The target is the TonB C-terminal domain-containing protein from Pseudoalteromonas, and the sequence used may be one domain of it. TonB proteins pass energy from the inner membrane to transporters in the outer membrane of Gram-negative bacteria.

Target sequence: MYKSLFALTLVCTSISSFANPDLSGRNPFVDIQAQVLDTSTGKPTWQRLDHIPYVQYPTGLLNQQGSGCAIVNFAVTPDGVVKNLNIENSAPKRFSKDVRKAARQIVRDWQWPERTDDQTLELTMRFDYCLTFDYDKKSEAIAMCVEHSEQACE

The binder is a 74-residue minibinder of three helices.

Starting binder sequence: MTKEEKIEKAIEFIRSFPKVDGYALQMFNGLMDMKNGEASEAQIKQMRNLAEKILKDYPEYSKEFYELLEELIQ

This is the structural model for those sequences.
Amino acid sequence: MYKSLFALTLVCTSISSFANPDLSGRNPFVDIQAQVLDTSTGKPTWQRLDHIPYVQYPTGLLNQQGSGCAIVNFAVTPDGVVKNLNIENSAPKRFSKDVRKAARQIVRDWQWPERTDDQTLELTMRFDYCLTFDYDKKSEAIAMCVEHSEQACE
Amino acid sequence: MTKEEKIEKAIEFIRSFPKVDGYALQMFNGLMDMKNGEASEAQIKQMRNLAEKILKDYPEYSKEFYELLEELIQ
Repeated sequence: MYKSLFALTLVCTSISSFANPDLSGRNPFVDIQAQVLDTSTGKPTWQRLDHIPYVQYPTGLLNQQGSGCAIVNFAVTPDGVVKNLNIENSAPKRFSKDVRKAARQIVRDWQWPERTDDQTLELTMRFDYCLTFDYDKKSEAIAMCVEHSEQACE
Repeated sequence: MTKEEKIEKAIEFIRSFPKVDGYALQMFNGLMDMKNGEASEAQIKQMRNLAEKILKDYPEYSKEFYELLEELIQ
């Protein structure tokens, strides 16, 4: 019992170093995974995108060192204008406002190529937001964010 | 200053921001990638756009910081 109280004191000391977003002496890394829903073959499937524009990471997730996701429906005109933007789902619910704001901004800031077919595309995308405070382990963090993106957004 | 010294100073500017937002954090990641020789030409181009967005959020700290970024990500 006496030794257990001493061990808990050491753990509490470690926890106190994780105050709100403090970059002093730390090297954070954020990863954002993007997927688009492919509906061209009977059953819808998610397809991963490997070129992600810069985006605003959700502030609520940053302050809590958490992960999140959002599913967004929208239309893109042939000249690249985003319309009918709707957030179908987002997680976690307690940071829904910040996660949804970030997802809208990703879609609106995305550089949509101009097309000659005059067709408006109806798109569904999923974004997953992941944070680590160890930049030297960014490859592991990316792999974990890929795993996060393969789970339900809930 | 050397290129490496400029990168380190730009990183320390972001560490000193009173409130870090997601754009500042992505700039931090890009500067770390530059420091390690891992930043692509495409990533550096995106960092120019990030610098413009950060200027809107932190105008009072931005003159020296943006002079550093301009020299680094031209």

Every structure and every outcome below is computed; none of these proteins has been made or tested in a laboratory.

The site on the target is built from a loop, N20 to P28, that runs into a strand at F29 and V30. Beside it lie a second loop, I52 to Y57, and a patch containing Y135 and K138. The site mixes exposed backbone, greasy side chains, the ring of Y54 and one positive charge. In the starting model, binder helix 1 reaches the first loop through R15. Helix 2 crosses the center with Y23, L25, Q26, F28, N29, M32 and D33, and helix 3 covers target Y54 with Q46 and L50.

Each variant is compared with the incumbent, the best design so far, which at first is the starting binder.

### Variant 1: D21A, Y23E, D33E, L50A

In the incumbent, binder Y23 packs against target Y54, V55 and Q56 and hydrogen-bonds to Q105. D33 bonds to Y135 and forms a salt bridge with K138, L50 packs on Y54, and D21 only grazes Q56 and L62. The four changes together are computed to be unfavorable, so the incumbent stays. E23 keeps a hydrogen bond to Y54 and contact with Q56, while E33 keeps its salt bridge but loses its backbone bond to Y135. A50 hardly reaches Y54, probably because alanine is too small to cover the ring, though the loss cannot be pinned on one change.

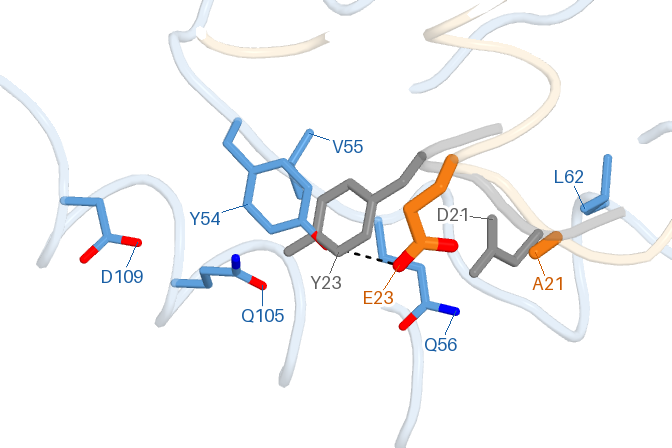
Close-up of Y23E and D21A, with old side chains gray, new ones orange and target residues, including Y54, Q56 and L62, blue. Only one of the repeated predictions is pictured each time, with dashes for its possible hydrogen bonds; the text counts only contacts that most of the models share.

### Variant 2: D21Q, Y23K, N49S

This variant returns to Y23 and D21, with the contacts just described, and adds a change at N49 on helix 3, which has no lasting contact with the target. It comes out behind in the prediction and is not carried forward. K23 still packs on target Y54 and bonds to Q56, but contact with V55 and Q105 is gone. Q21 makes only glancing contacts, and S49 makes none. Lysine lacks tyrosine's aromatic ring, which may account for part of the deficit.

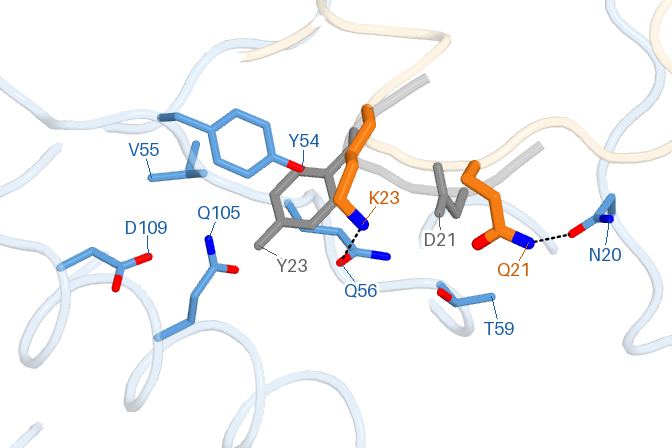
Close-up of Y23K and D21Q, with target residues including Y54, V55, Q56 and Q105.

### Variant 3: V20I, Y23L, F28L, K53Q

Binder V20, in the loop before helix 2, packs on target L23. F28 packs on N27 and P28, and K53 on helix 3 forms a salt bridge with D109. With Y23 also changed, the predicted effect is negative, and the incumbent is kept. I20 trades its packing on L23 for a backbone hydrogen bond to N20, and neighboring P18 and K19 also engage N20. L23 of the binder holds V55 and Q56 but not Y54, L28 loses P28, and Q53 packs on Y54. Glutamine is uncharged and cannot replace lysine's salt bridge, one plausible cost among several.

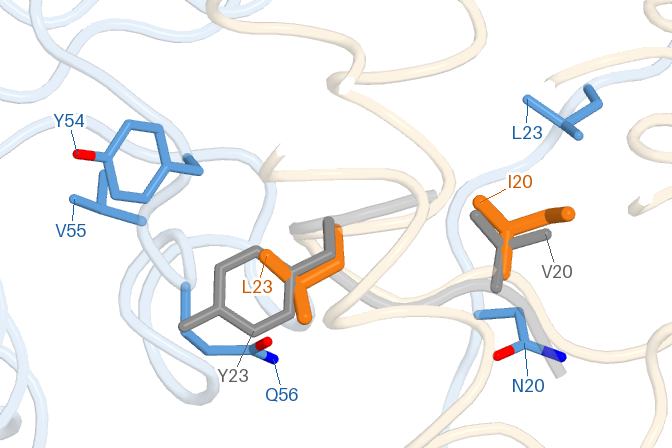
Close-up of Y23L and V20I, with the old binder laid onto the new pose and target residues N20, L23, Y54, V55 and Q56.

### Variant 4: R15E

Here a single change is tried on helix 1. Binder R15 hydrogen-bonds to the backbone of target L23 and R26 and to N27, anchoring the first loop. The calculation disfavors glutamate here, and R15 remains. E15 merely packs on L23. Elsewhere, A42 and Q46 pick up contacts with H51, while M32 loses N27. Glutamate is shorter than arginine and carries the opposite charge, which likely explains why the hydrogen bonds to the loop disappear.

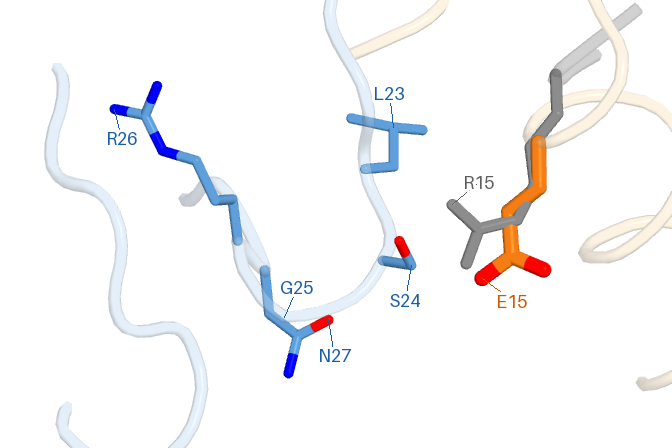
Close-up of R15E, with target residues L23, S24, G25, R26 and N27.

### Variant 5: R15Q, G22L, N29F

R15 changes again, now alongside two helix 2 positions. G22 brushes target V55, Q56 and Y57, while N29 bonds to the backbone of P28 and V30 and packs on F29. The combination is strongly disfavored by the calculation, and none of it is retained. The model cannot place this variant reliably, so its contacts cannot be read and do not explain the result. Phenylalanine does lack the polar group that N29 uses to bond to the strand, but the three changes cannot be separated.

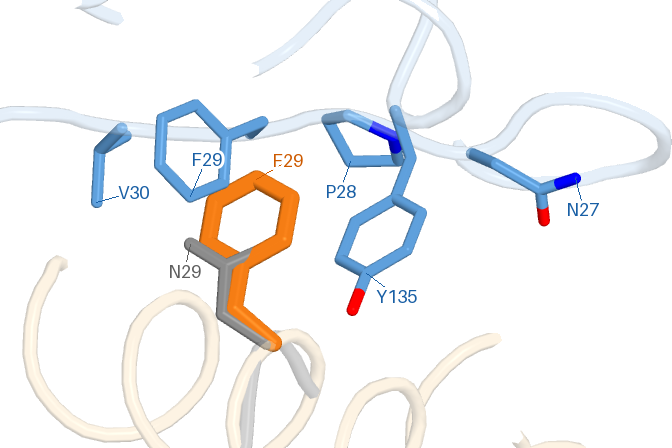
Close-up of N29F, laid onto the earlier design's pose, with target residues N27, P28, F29, V30 and Y135.

### Variant 6: V20I, N29G, A51L

V20I returns with different partners. V20 packs on target L23, N29 makes the strand contacts just described, and A51 on helix 3 has no lasting contact with the target. This set is computed to be favorable and becomes the new incumbent, carrying all three changes forward. I20 still packs on L23, and G29 only skims P28, F29 and Y135. L51 stays clear of the target, while D21 now bonds to and packs on Q56. The contacts offer no clear reason for the gain, since the N29 hydrogen bonds are lost, and no single change can claim it.

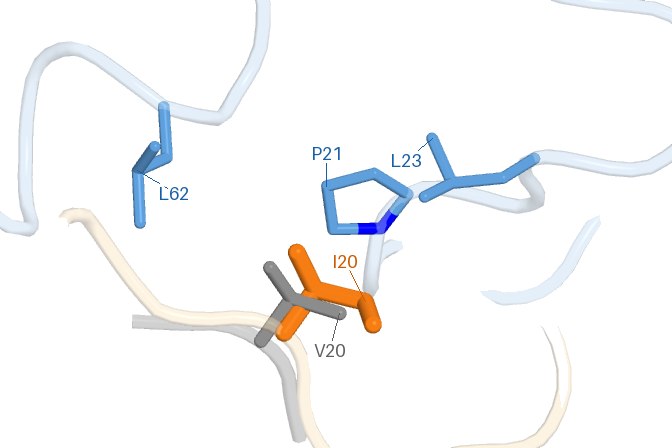
Close-up of V20I, with target residues P21, L23 and L62.

### Variant 7: Q26F

Binder Q26 sits mid-helix 2, packing on target V30 and Y54 and hydrogen-bonding to the backbone of V55. Replaced alone by phenylalanine, it comes out behind in the prediction, and Q26 is kept. F26 finds no lasting contact, and D21 and G22 both lose their bonds to Q56. Phenylalanine cannot make glutamine's side-chain hydrogen bond, and in this setting its ring does not appear to compensate.

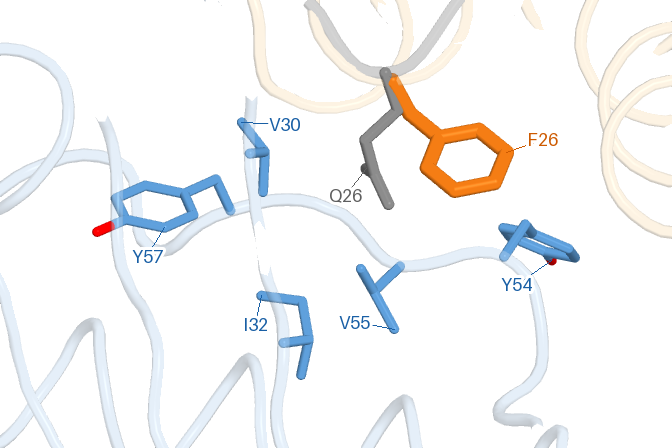
Close-up of Q26F, with target residues V30, I32, Y54, V55 and Y57.

### Variant 8: P18V, G22A, L25N

In the incumbent, P18 makes a backbone hydrogen bond to target N20, and G22 makes one to Q56. L25 packs among L23, P28, L62 and L131 of the target. For these three changes the predicted effect is strongly negative, and the incumbent stands. No dependable pose emerges, so there are no new contacts to compare. Polar asparagine is a poor match for the greasy surroundings of L25, a likely contributor but not an isolated one.

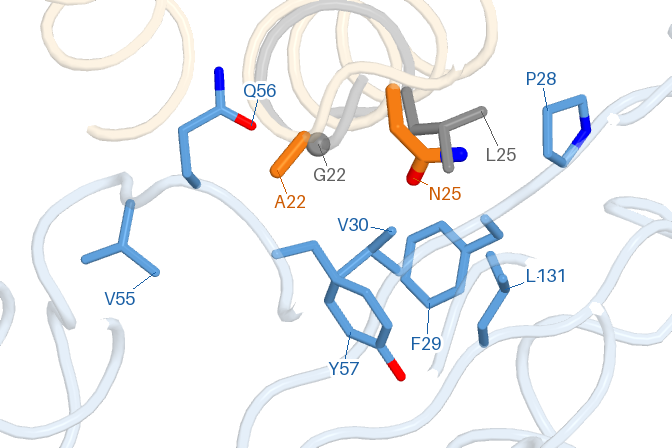
Close-up of L25N and G22A, laid onto the earlier design's pose, with target residues including P28, V30, V55, Q56 and L131.

### Variant 9: R15A, D21F, F28Y, Q46N

R15 still holds the first loop of the target, D21 engages Q56, F28 packs on N27 and P28, and Q46 packs on Y54. Changing all four is computed to be highly unfavorable, so none is adopted. The whole binder shifts. A15 just grazes N20, F21 packs on L23 and L62, Y28 keeps its predecessor's partners, and N46 adds a bond to the backbone of I52. Binder I20, G22 and Y23 lose contacts with L23, Q56 and Q105, respectively. Alanine is too short and nonpolar to replace arginine's hydrogen bonds, which may be one source of the loss.

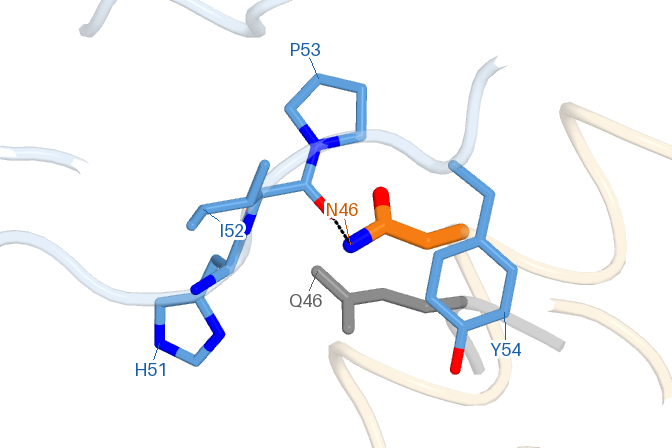
Close-up of Q46N, with target residues H51, I52, P53 and Y54.

### Variant 10: P18V, Q26E, D33T, E38Y

P18 and Q26 have the contacts already given. D33 bonds to and packs on target Y135 and pairs with K138; E38, in the loop after helix 2, also bonds to Y135 and pairs with K138. The set falls far behind in the prediction, leaving the incumbent in place. Again the modelled pose is too uncertain for contacts to be read. Threonine and tyrosine both remove a negative charge facing K138, which plausibly hurts, although P18V and Q26E may matter too.

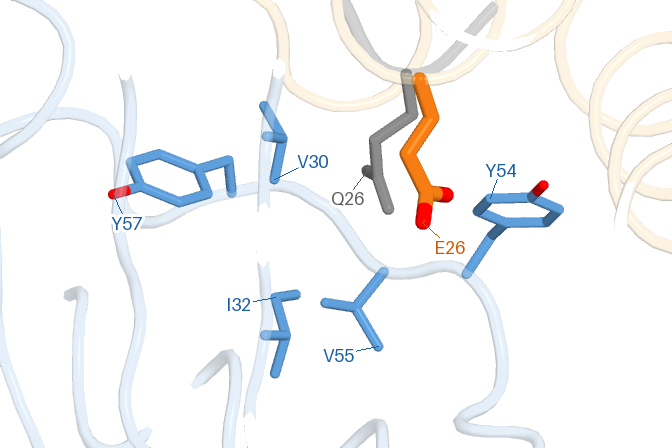
Close-up of Q26E, laid onto the earlier design's pose, with target residues V30, I32, Y54, V55 and Y57.

### Variant 11: Y23D

In this incumbent, Y23 packs on target V55 and Q56 and bonds to Q105. Aspartate on its own is strongly disfavored by the calculation, and Y23 stays. D23 packs only on Q56. D21 and G22 lose contacts with Q56, and K53 loses its salt bridge with D109. Aspartate is small and charged, so it likely cannot cover nonpolar V55 as tyrosine does.

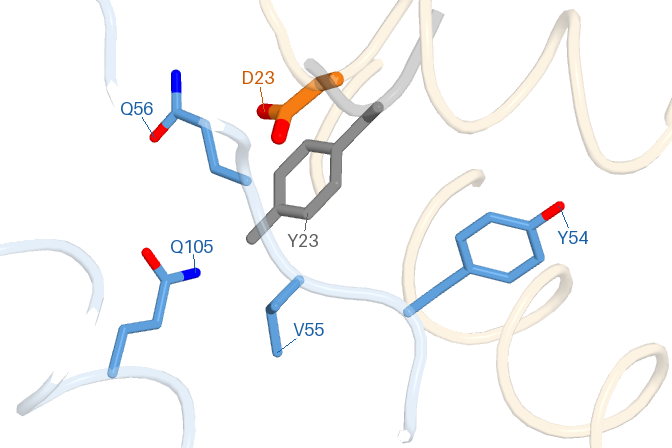
Close-up of Y23D, with target residues Y54, V55, Q56 and Q105.

### Variant 12: Y23L, Q26L, G29N, K53L

This variant makes three positions leucine and returns position 29 to asparagine. Y23, Q26 and K53 have the target contacts already described, while G29 only skims the strand. The predicted effect is strongly negative, and the incumbent is unchanged. L23 of the binder barely meets V55 and Q56, L26 packs on V55, and L53 packs on Y54. N29 regains F29 and the backbone of V30, but D21 and G22 let go of Q56. Leucine cannot supply the polar bonds of Y23, Q26 or K53, a probable but unseparated cost.

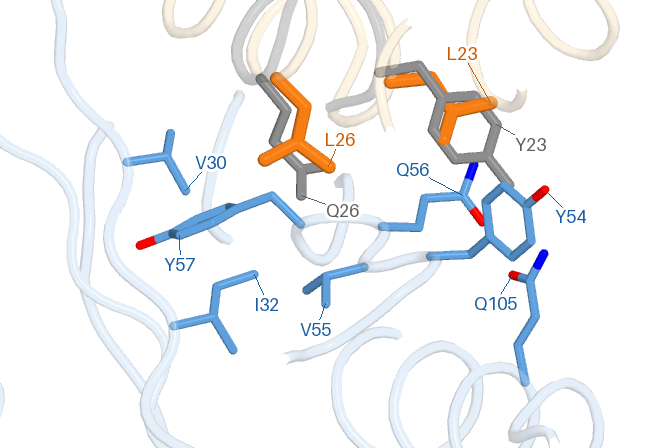
Close-up of Q26L and Y23L, with target residues including V30, Y54, V55, Q56 and Q105.

### Variant 13: L25A, Q26F, F28I, L50V

Q26F returns in new company. L25 packs on target L23, P28, L62 and L131; Q26 contacts V30, Y54 and the backbone of V55; F28 packs on N27 and P28; and L50 packs on Y54. Together these changes come out ahead in the prediction, and all four join the incumbent. A25 keeps only P28, I28 and V50 hold their predecessors' partners, and F26 now packs on Y54. R15 adds packing on L23 and G25 but loses its bond to the L23 backbone. G22 shifts its backbone bond from Q56 to Y54, and Y23 gives up Q105. An aromatic side chain suits the ring of Y54, and the smaller neighbors may make room for it, but the changes are not separable.

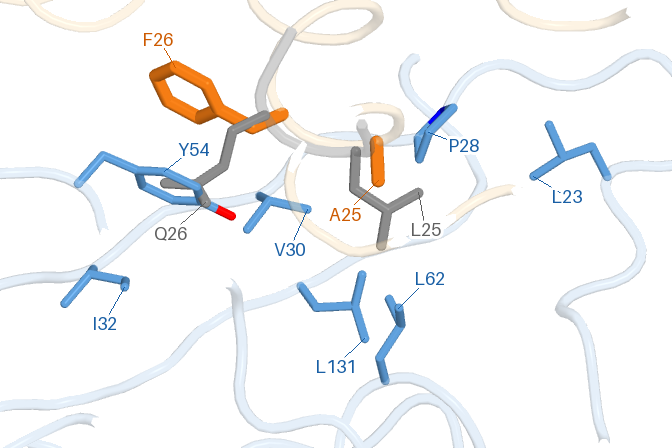
Close-up of L25A and Q26F, with target residues including L23, P28, V30, Y54 and L62.

### Variant 14: R15S, G22L, M32Y, D33L

R15 grips the first loop of the target, G22 makes a backbone bond to Y54, and M32 packs on N27 and Y135. D33 bonds to Y135 and pairs with K138. The combination is computed to be very unfavorable and is set aside. The pose cannot be trusted, so the loss cannot be traced through contacts. Leucine has no charge to pair with K138, which is one likely penalty among four changes.

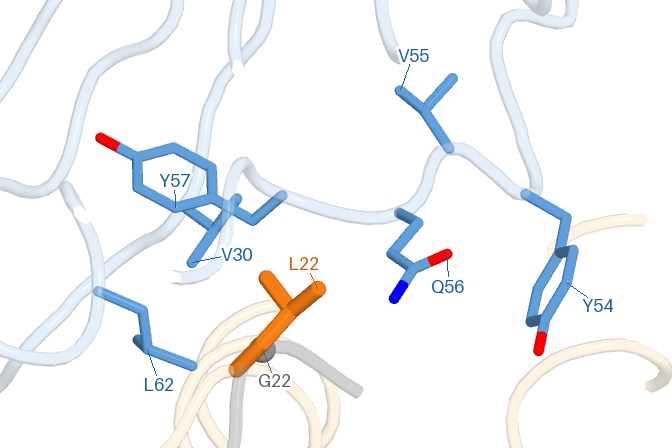
Close-up of G22L, with target residues including V30, Y54, V55, Q56 and L62.

### Variant 15: Y23V

Y23 now packs on target Y54, V55 and Q56, without its former bond to Q105. Valine is disfavored by the calculation, and tyrosine is retained. V23 keeps Y54 and Q56 but loses V55. The backbone bonds from G22 to Y54 and from G29 to P28 vanish, as does Q46 packing on Y54. Valine is smaller and cannot hydrogen-bond through its side chain, so it probably offers this mixed surface too little.

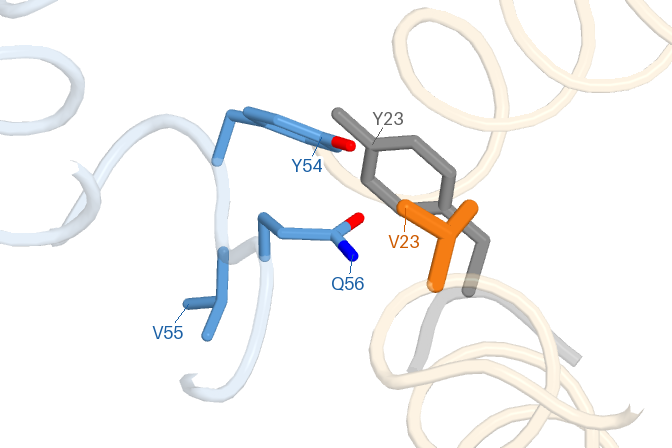
Close-up of Y23V, with target residues Y54, V55 and Q56.

### Variant 16: Y23D

The aspartate change is repeated, now in the incumbent that carries A25, F26, I28 and V50. Y23 has the same packing partners on the target as in the previous variant. This time the predicted effect is positive, and D23 enters the incumbent. It hydrogen-bonds to Y54 and Q56 and packs on Q56, A25 gains V30, and G22 loses its backbone bond to Y54. Aspartate's small polar side chain appears able to use the polar groups of Y54 and Q56 here, bonds it did not make in the earlier background.

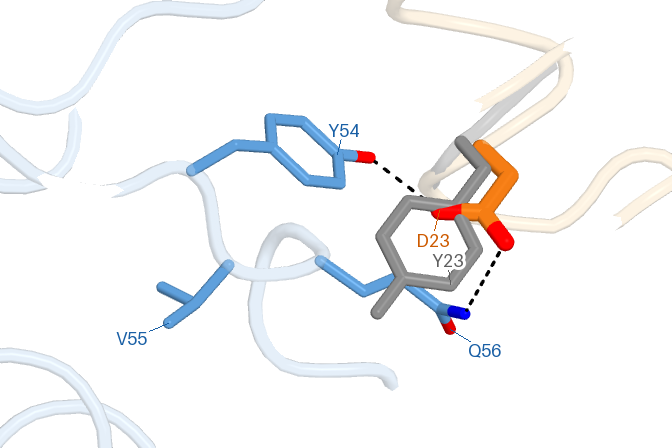
Close-up of Y23D, with target residues Y54, V55 and Q56.

### Variant 17: I20M, I28V, S40T, V50L

These are conservative swaps. I20 grazes target P21, L23 and L62, I28 packs on N27 and P28, V50 packs on Y54, and S40 makes no lasting contact. The set comes out behind in the prediction, so the incumbent keeps its residues. M20 touches only L62, while V28, L50 and T40 behave much like the residues they replace. The contacts barely change and do not explain the deficit.

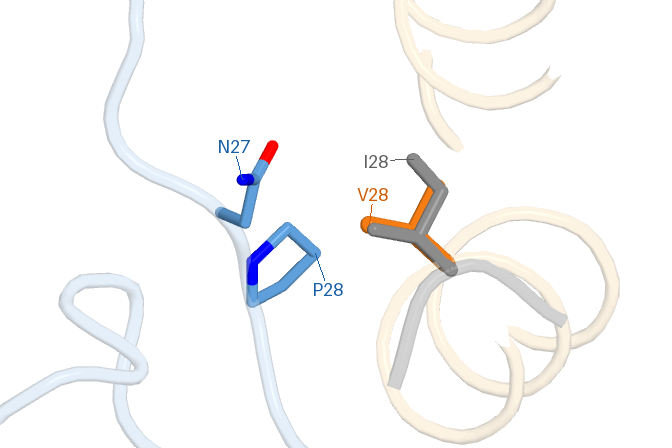
Close-up of I28V, with target residues N27 and P28.

### Variant 18: I28F

Position 28 alone reverts to the starting phenylalanine. I28 packs on target N27 and P28. The change is computed to be unfavorable, and isoleucine stays. F28 meets the same two residues, but the backbone bond between G29 and P28 is lost, as is M32 packing on N27. The larger aromatic ring may disturb its neighbors in this background.

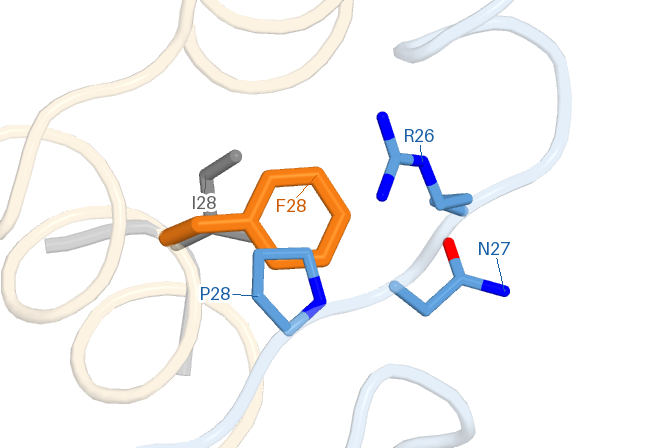
Close-up of I28F, with the old binder laid onto the new pose and target residues R26, N27 and P28.

### Variant 19: I11F, D23T, A42G

I11 on helix 1 grazes target N27, D23 bonds to Y54 and Q56 and packs on Q56, and A42 on helix 3 has no lasting contact. The trio is strongly disfavored by the calculation, and the incumbent holds. F11 still grazes N27 and G42 touches nothing. T23 bonds to and packs on Y54 but loses Q56, and Q46 no longer packs on Y54. Threonine lacks aspartate's charge, which may weaken its hold on Q56, though the other changes could contribute.

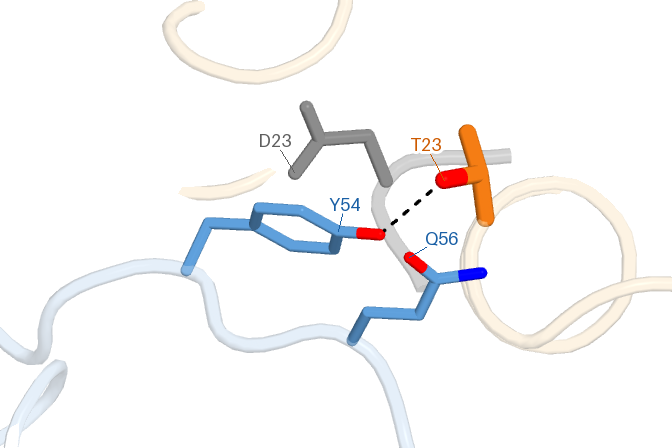
Close-up of D23T, with target residues Y54 and Q56.

### The final design

The best design overall is the incumbent from variant 16. It carries V20I, Y23D, L25A, Q26F, F28I, N29G, L50V and A51L, and is predicted to be far better than the starting binder, with a confidently modelled interface.

Final binder sequence: MTKEEKIEKAIEFIRSFPKIDGDAAFMIGGLMDMKNGEASEAQIKQMRNVLEKILKDYPEYSKEFYELLEELIQ

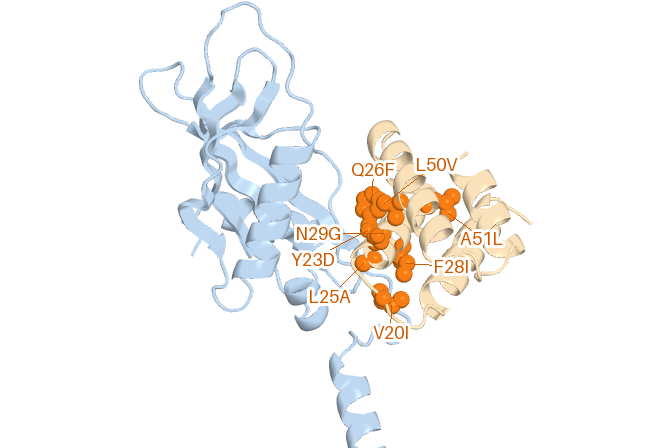
The whole final complex, with the target pale blue, the binder pale orange and the side chains that differ from the start shown as orange spheres.

### What this target wants from a binder

The predictions favor a long, positively charged side chain at position 15, where arginine bonds to the target's first loop. Glutamate alone is unfavorable there, and glutamine, alanine and serine appear only in losing combinations. At position 33, aspartate serves both Y135 and K138 of the target, with E38 adding a second negative charge. Variants that remove charge here fare badly, though always alongside other changes.

The center of helix 2 depends on context. Phenylalanine at 26 loses alone but belongs to a favored set with A25, I28 and V50, where it packs on target Y54. Aspartate at 23 is unfavorable before that set and favorable after it, so a change that fails once may merit another trial when its neighbors differ. At 28, isoleucine is favored over phenylalanine in the later background, against N27 and P28. At 50, a medium-sized nonpolar residue such as valine covers Y54, while alanine barely reaches it.

Position 25 faces nonpolar target residues and seems to call for a nonpolar side chain; asparagine appears only in a strongly disfavored set. Glycine at 29 and isoleucine at 20 are part of a favored set, but their separate effects are unknown. Changes to P18 and G22 occur only in strongly disfavored combinations, so caution there is reasonable, not proven necessary.